A protein surface that mixes positive charge with hydrophobic side chains poses a chemical problem: whatever a binder covers must give up its water, and the new contacts have to repay that cost. The target here, a bacterial YlxR domain-containing protein, has such a surface, and the starting design is a helical minibinder of 75 residues.

Target sequence: MKKSQPIRMCIACRSRHPQKSLIRLKHDGKEIVQFNGMGRSFYLCKSCVKDDKKLKGLAKRFKQDAEQLARLLGTLA

Starting design: SDELDEQFETLAKKYFGDKAEELMAEYQDEIIEQAKKGNEKAVLKIANEFAKEVGGVSEEAVKEFAKAVIAAASD

Modelled complex:
Amino acid sequence: MKKSQPIRMCIACRSRHPQKSLIRLKHDGKEIVQFNGMGRSFYLCKSCVKDDKKLKGLAKRFKQDAEQLARLLGTLA
Amino acid sequence: SDELDEQFETLAKKYFGDKAEELMAEYQDEIIEQAKKGNEKAVLKIANEFAKEVGGVSEEAVKEFAKAVIAAASD
């Protein structure tokens, strides 16, 4: 009857994936951090996590250091 | 629900055009959460913030989007 999980879009490549297969993040007003249960969240797929060009673009979009973002994602992956 | 997820994309494209995918990627999760709570005021606030960021979206389109999303969440 019910589906197991909704489909969400990766913020970087726009591909659609089951929600549980995506890394869930938020912007806390200063930087991208791991989603902590509430607020505006967005998703990044596991292949984009490994794609340096996608990470640099995302970091530039949020005015964040790309190496800092890569380190965060490495601990989440 | 699955129906809300399907209707969300249709509504996003109708009111935001070529910005619909950005809305979906960045705001879908929070908008759906608030719509399921029946919080039209919150949905409107979030959609207005997005409209200001991207430009080219009228205040009336944002209001109609928020009403439609709330109606879809009620089913």

Every structure and outcome below is computed, and none is measured. Each round applies substitutions to the parent, the best design so far, and compares the result with it. Substitutions are always in the binder, and target residues are marked as such.

Problem: Evaluate D2R/E21Q: better binder, worse binder, or equivalent?

Solution: A worse binder, by prediction. Helix 1 trades an acid for arginine, and helix 2 trades one for a neutral amide. Losing negative charge may be unhelpful against a basic target, but neither design can be placed reliably, so contacts offer no explanation. The starting design remains the parent.

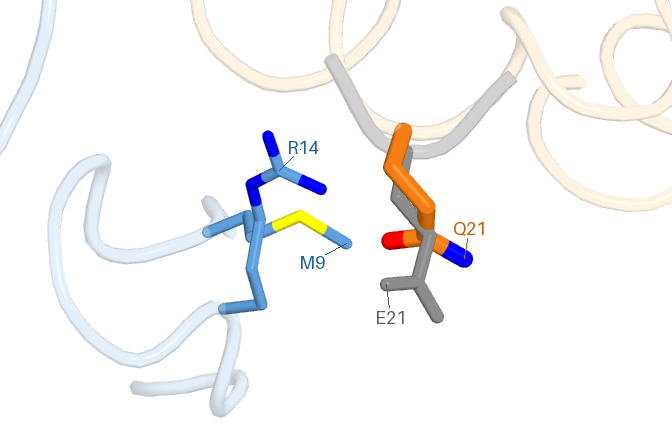
E21Q is shown with the old side chain in gray, the new one in orange, and target M9 and R14 in blue. Throughout, dashed lines are the polar contacts of just the one model drawn; some don't hold up in repeat predictions, and the text doesn't count them.

Problem: After M24E/I46V, does the binder hold the target more or less tightly?

Solution: Far more tightly, the prediction says, and a well-defined complex appears. In helix 2, E24 rests against target M9 and forms a salt bridge with target R16. Glutamate can do both because its carboxylate sits on a short hydrocarbon stem. V46, in helix 3, only grazes target R40, though neither substitution can be credited alone. Both are carried forward.

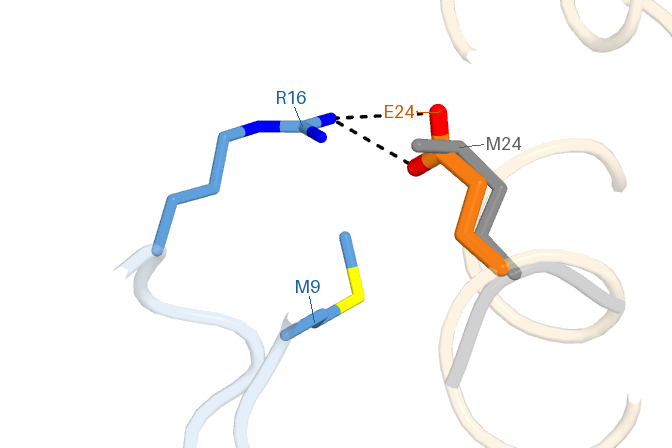
M24E is shown with target M9 and R16.

Problem: Suppose E6W/E24D were present. Would this be a poorer binder?

Solution: Yes, a far poorer one is predicted, with no dependable binding mode. E6, in helix 1, has no lasting target contact in the parent. Aspartate keeps the charge of E24 but is a carbon shorter, and may fall short of target M9 and R16. The bulky tryptophan could also be responsible. The parent stays.

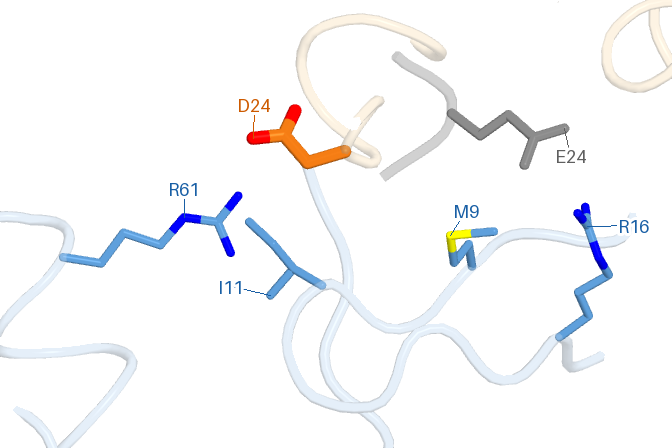
E24D is laid onto the parent's pose beside target M9, I11, R16 and R61.

Problem: Consider I32Y/E33K for the binder. Is it worth it?

Solution: Probably not; binding is predicted to fall sharply, and the binder's placement becomes uncertain. In the parent's helix 2, I32 just brushes target R8, and E33 target G39. Such light contacts explain little, although a larger ring might crowd the interface and lysine might be repelled by the basic surface. Neither is kept.

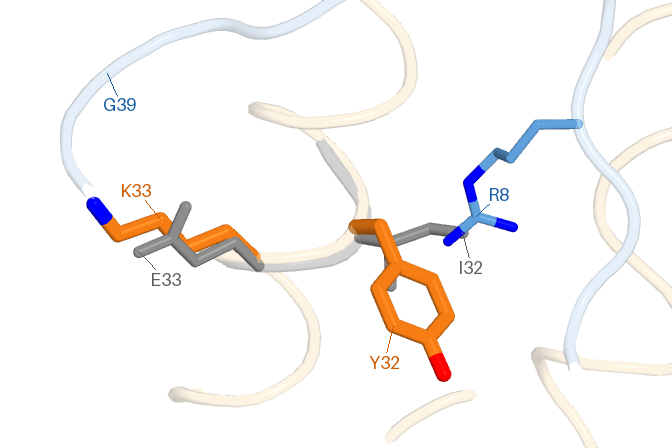
I32Y/E33K is laid onto the parent's pose beside target R8 and G39.

Problem: Evaluate E24M/A47V: better binder, worse binder, or equivalent?

Solution: A worse binder is expected. M24 still lies against target M9 but cannot form the salt bridge to target R16. Position 47, in helix 3, makes no consistent target contact as either residue. The missing charge pair is the likelier cause, and the parent keeps E24 and A47.

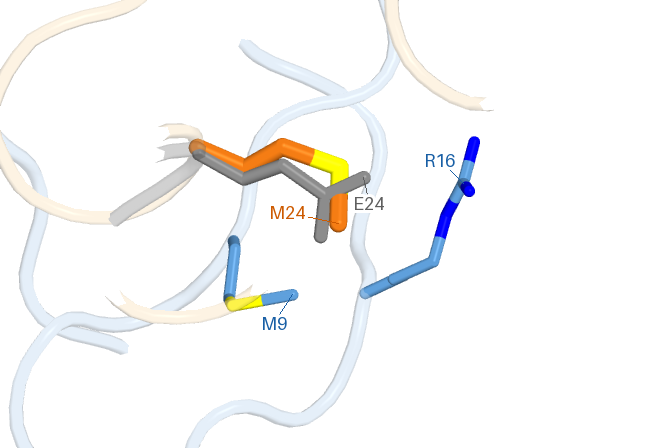
E24M is shown with target M9 and R16.

Problem: After E21D/E33Q, is binding stronger or weaker?

Solution: Much weaker, as modelled, and no clear complex forms. The parent's E21 leans on target M9 and R14 and pairs with the charge of that arginine. A shorter acid may not manage this, but E33 loses its charge near target G39 at the same time, so the cause is unresolved. Both are dropped.

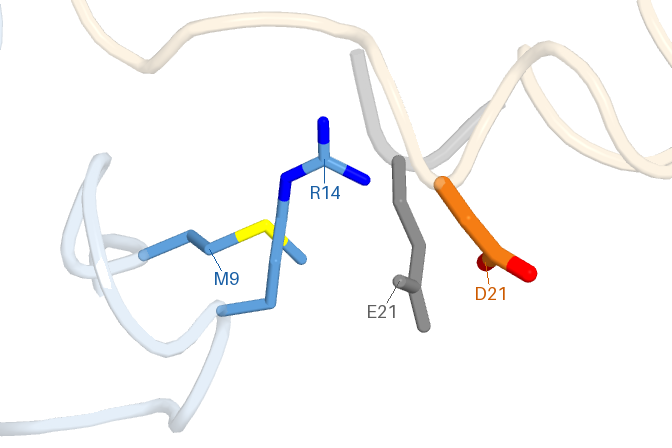
E21D is laid onto the parent's pose beside target M9 and R14.

Problem: Suppose the binder carried V46E/E49W. Would it bind more poorly?

Solution: Yes, far more poorly by prediction, with no settled position on the target. In helix 3 of the parent, E49 forms a salt bridge with target R40, which V46 skims. Tryptophan cannot supply that bridge, and a new acid at 46 apparently does not compensate. Either substitution might also disturb the binder's own packing. The parent stands.

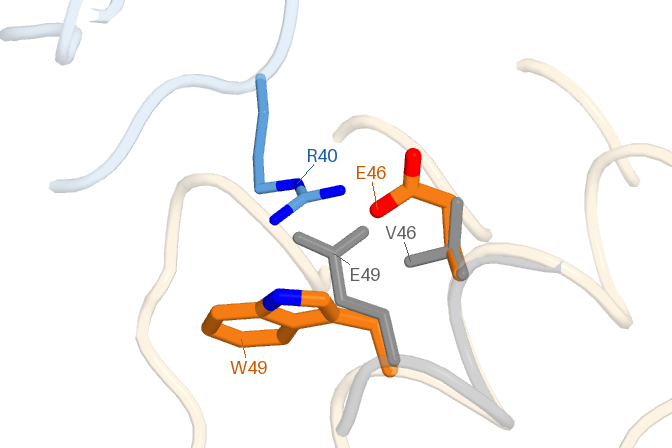
V46E/E49W is laid onto the parent's pose beside target R40.

Problem: Is Q28L/E49R worth making?

Solution: Probably not; a large loss of binding is predicted, and the pose becomes unreliable. Q28, in helix 2, lies along target R8, and branched, nonpolar leucine may suit that neighbour less well. Arginine at 49 could turn attraction to target R40 into repulsion. The effects cannot be separated, and neither substitution is kept.

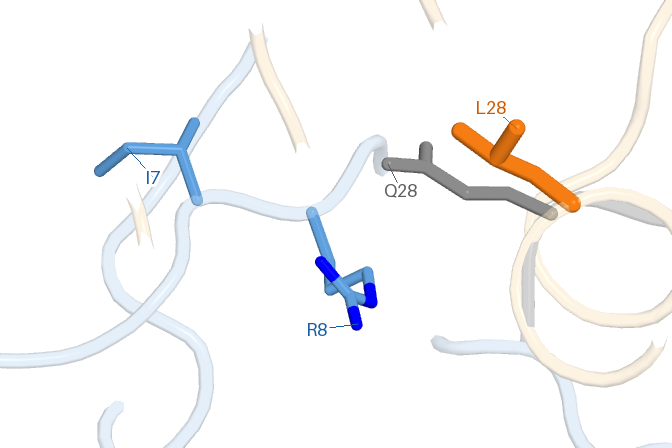
Q28L is laid onto the parent's pose beside target I7 and R8.

Problem: Evaluate E26M: better binder, worse binder, or equivalent?

Solution: A better binder, by prediction. E26, in helix 2, touches target I11 and forms a salt bridge with target R61. Methionine gives up the bridge but nestles against target I11, F42 and F62, while binder A25 loses contact with target M9. A flexible, nonpolar side chain probably covers this hydrophobic patch more cheaply than a carboxylate that must shed water. E26M joins the parent.

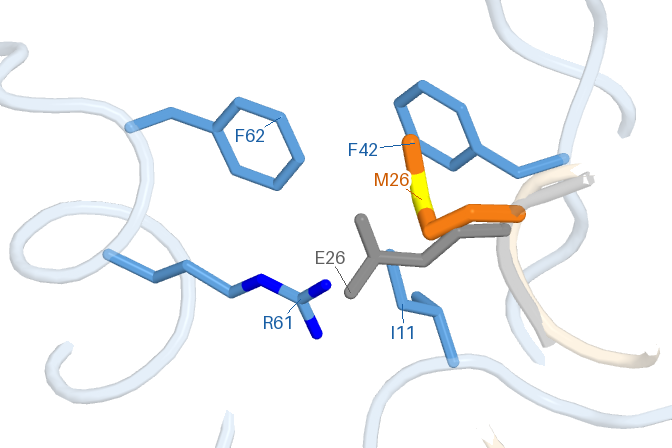
E26M is shown with target I11, F42, R61 and F62.

Problem: After D29T, does the binder hold the target more or less tightly?

Solution: Less tightly, as computed. D29, in helix 2, forms salt bridges with target R8 and R24, hydrogen bonds to target S41 and Y43, and sits against that tyrosine. Threonine offers only a hydrogen bond to target R8, suggesting that this polar cluster calls for a carboxylate. Elsewhere, binder A25 regains target M9, and binder D5 leaves target P6. D29 stays.

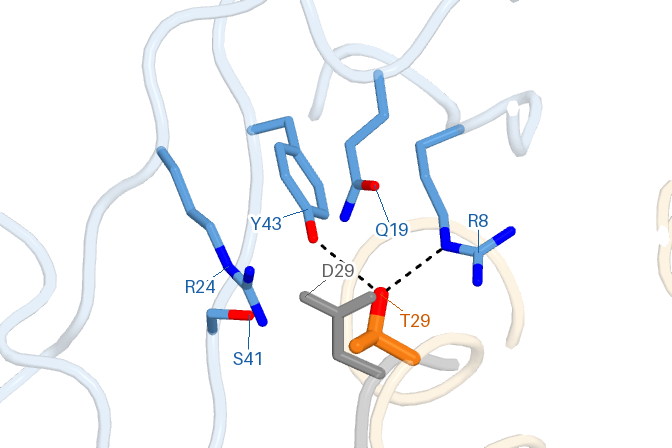
D29T is shown with target R8, Q19, R24, S41 and Y43.

Problem: Suppose E24M/I70V were present. Would this be a poorer binder?

Solution: Yes, a far poorer one is predicted. M24 again keeps target M9 and loses the bridge to target R16. Binder E9 also stops resting on that arginine, and binder D5 trades contact with target P6 for a hydrogen bond to the backbone of target I7. Position 70, in helix 4, has no stable target contact either way, though a smaller residue might loosen the fold. The parent is unchanged.

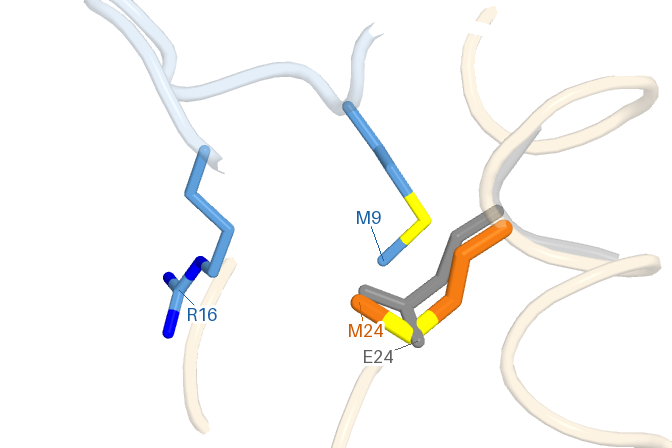
E24M is drawn beside target M9 and R16.

Problem: Consider E9K/E53D for the binder. Is it worth it?

Solution: Probably, yes; a gain in binding is predicted. The contacts do not readily explain it. In helix 1, E9 loses its packing and salt bridge with target R16, and K9 puts a like charge nearby. Position 53, in helix 3, has no persistent target contact before or after. Binder E30 and E49 lose bridges to target R40, and binder D5 leaves target P6. In return, binder A25 meets target M9, and M26 gains a backbone hydrogen bond with target R40, so helix 2 may sit better. Both substitutions are carried forward.

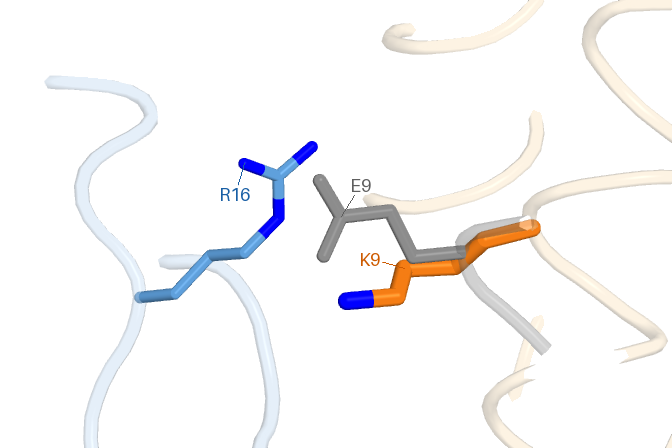
E9K is shown with target R16.

Problem: Evaluate D29W/V46Q: better binder, worse binder, or equivalent?

Solution: A far worse binder is expected, with no trustworthy pose. Tryptophan removes the carboxylate that ties together target R8, R24, S41 and Y43, and is probably too large for that space. The substitution at 46, on the fringe of target R40, may contribute. Neither is kept.

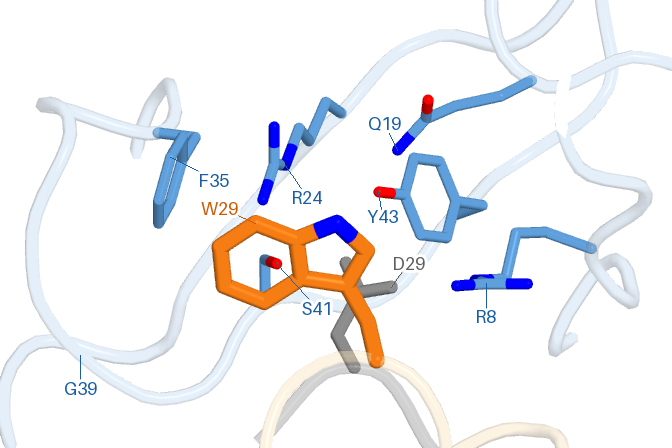
D29W is laid onto the parent's pose among target residues including R8, R24, S41 and Y43.

Problem: After M26A, is binding stronger or weaker?

Solution: Much weaker, by prediction. Alanine makes only glancing contact with target I11, R40, S41 and R61, and no longer reaches target F42 or F62. Binder E49 recovers its bridge to target R40, but that is not enough. The benefit of methionine therefore seems to come from filling the patch, beyond simply removing a charge. M26 stays.

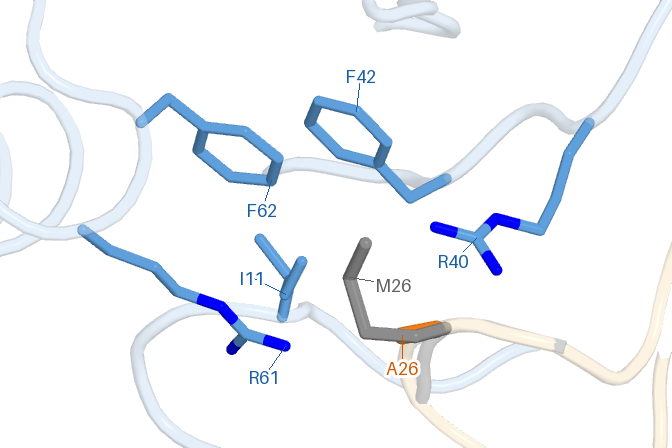
M26A is shown with target I11, R40, F42, R61 and F62.

Problem: Suppose the binder carried E24R. Would it bind more poorly?

Solution: Yes, far more poorly as modelled, and the complex is no longer well defined. The glutamate that lies on target M9 and pairs with target R16 becomes a longer, positive residue. Repulsion between the arginines is a likely cause, perhaps with crowding. The parent keeps E24.

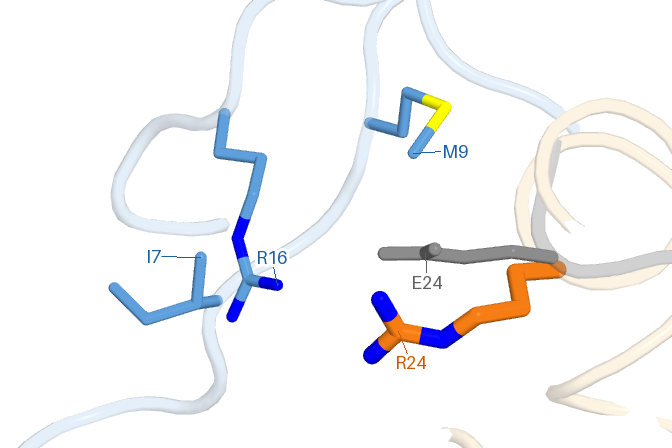
E24R is laid onto the parent's pose beside target I7, M9 and R16.

Problem: Is E21W worth making?

Solution: Not for binding; little change is expected. Tryptophan still lies against target M9 and R14 but forms no salt bridge. Binder E22 also loses its bridge to target R14, while at target R40 the M26 backbone hydrogen bond goes and the E49 bridge returns. The broad ring may offset the lost charge pairing, which the short aspartate of round 6 could not do if it fell out of reach. The parent keeps E21.

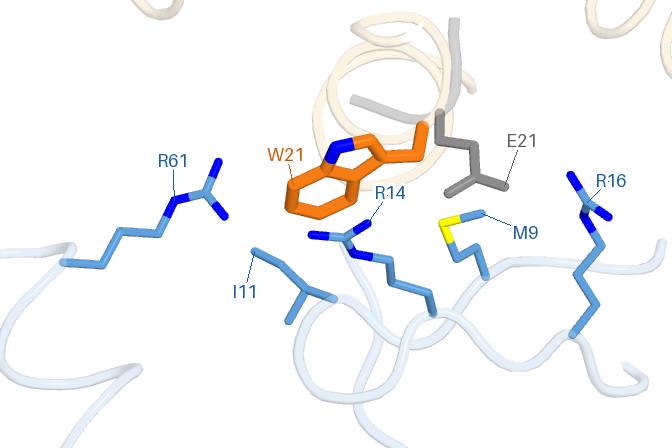
E21W is shown with target M9, I11, R14, R16 and R61.

The best design overall comes from round 12. It carries E9K/M24E/E26M/I46V/E53D and is predicted to bind far better than the start, in a confidently modelled complex.

Final design: SDELDEQFKTLAKKYFGDKAEELEAMYQDEIIEQAKKGNEKAVLKVANEFAKDVGGVSEEAVKEFAKAVIAAASD

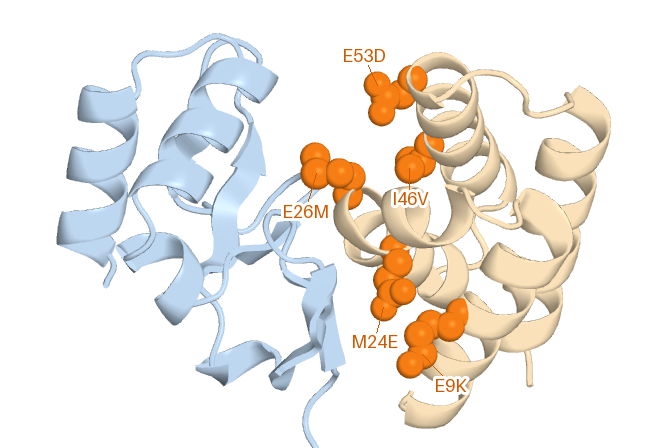
The final complex is shown with the target in pale blue, the binder in pale orange, and side chains that differ from the start as orange spheres.

For this target, the predictions favor an acidic helix 2 with a hydrophobic residue at the centre of its binding face. Position 26 does best with a long nonpolar side chain, methionine among those tried, reaching target I11, F42 and F62. Position 29 favors aspartate for target R8, R24, S41 and Y43, and position 24 favors glutamate for target M9 and R16. Position 21 accepts glutamate or tryptophan, both large enough to lie on target M9 and R14.

Other binder contacts support these, though none is tested alone. E22 pairs with target R14 and R61, A25 meets target M9 and I11, Q28 lies on target R8, and Y27 and E30 rest against target R40. From helix 1, D2 hydrogen bonds to target S4 and D5 pairs with target R8.

The predictions argue against reversing or removing the charge at 24, shrinking 26 to alanine, and replacing the carboxylate at 29. Shorter acids at 21 or 24 and bulky replacements at 49 are also suspect, though seen only in paired substitutions. Salt bridges are not all equally valuable: those from binder positions 9, 26, 30 and 49 disappear in rounds where predicted binding improves. The favored design places acids where they fit the target's arginines and nonpolar bulk where it covers the phenylalanines.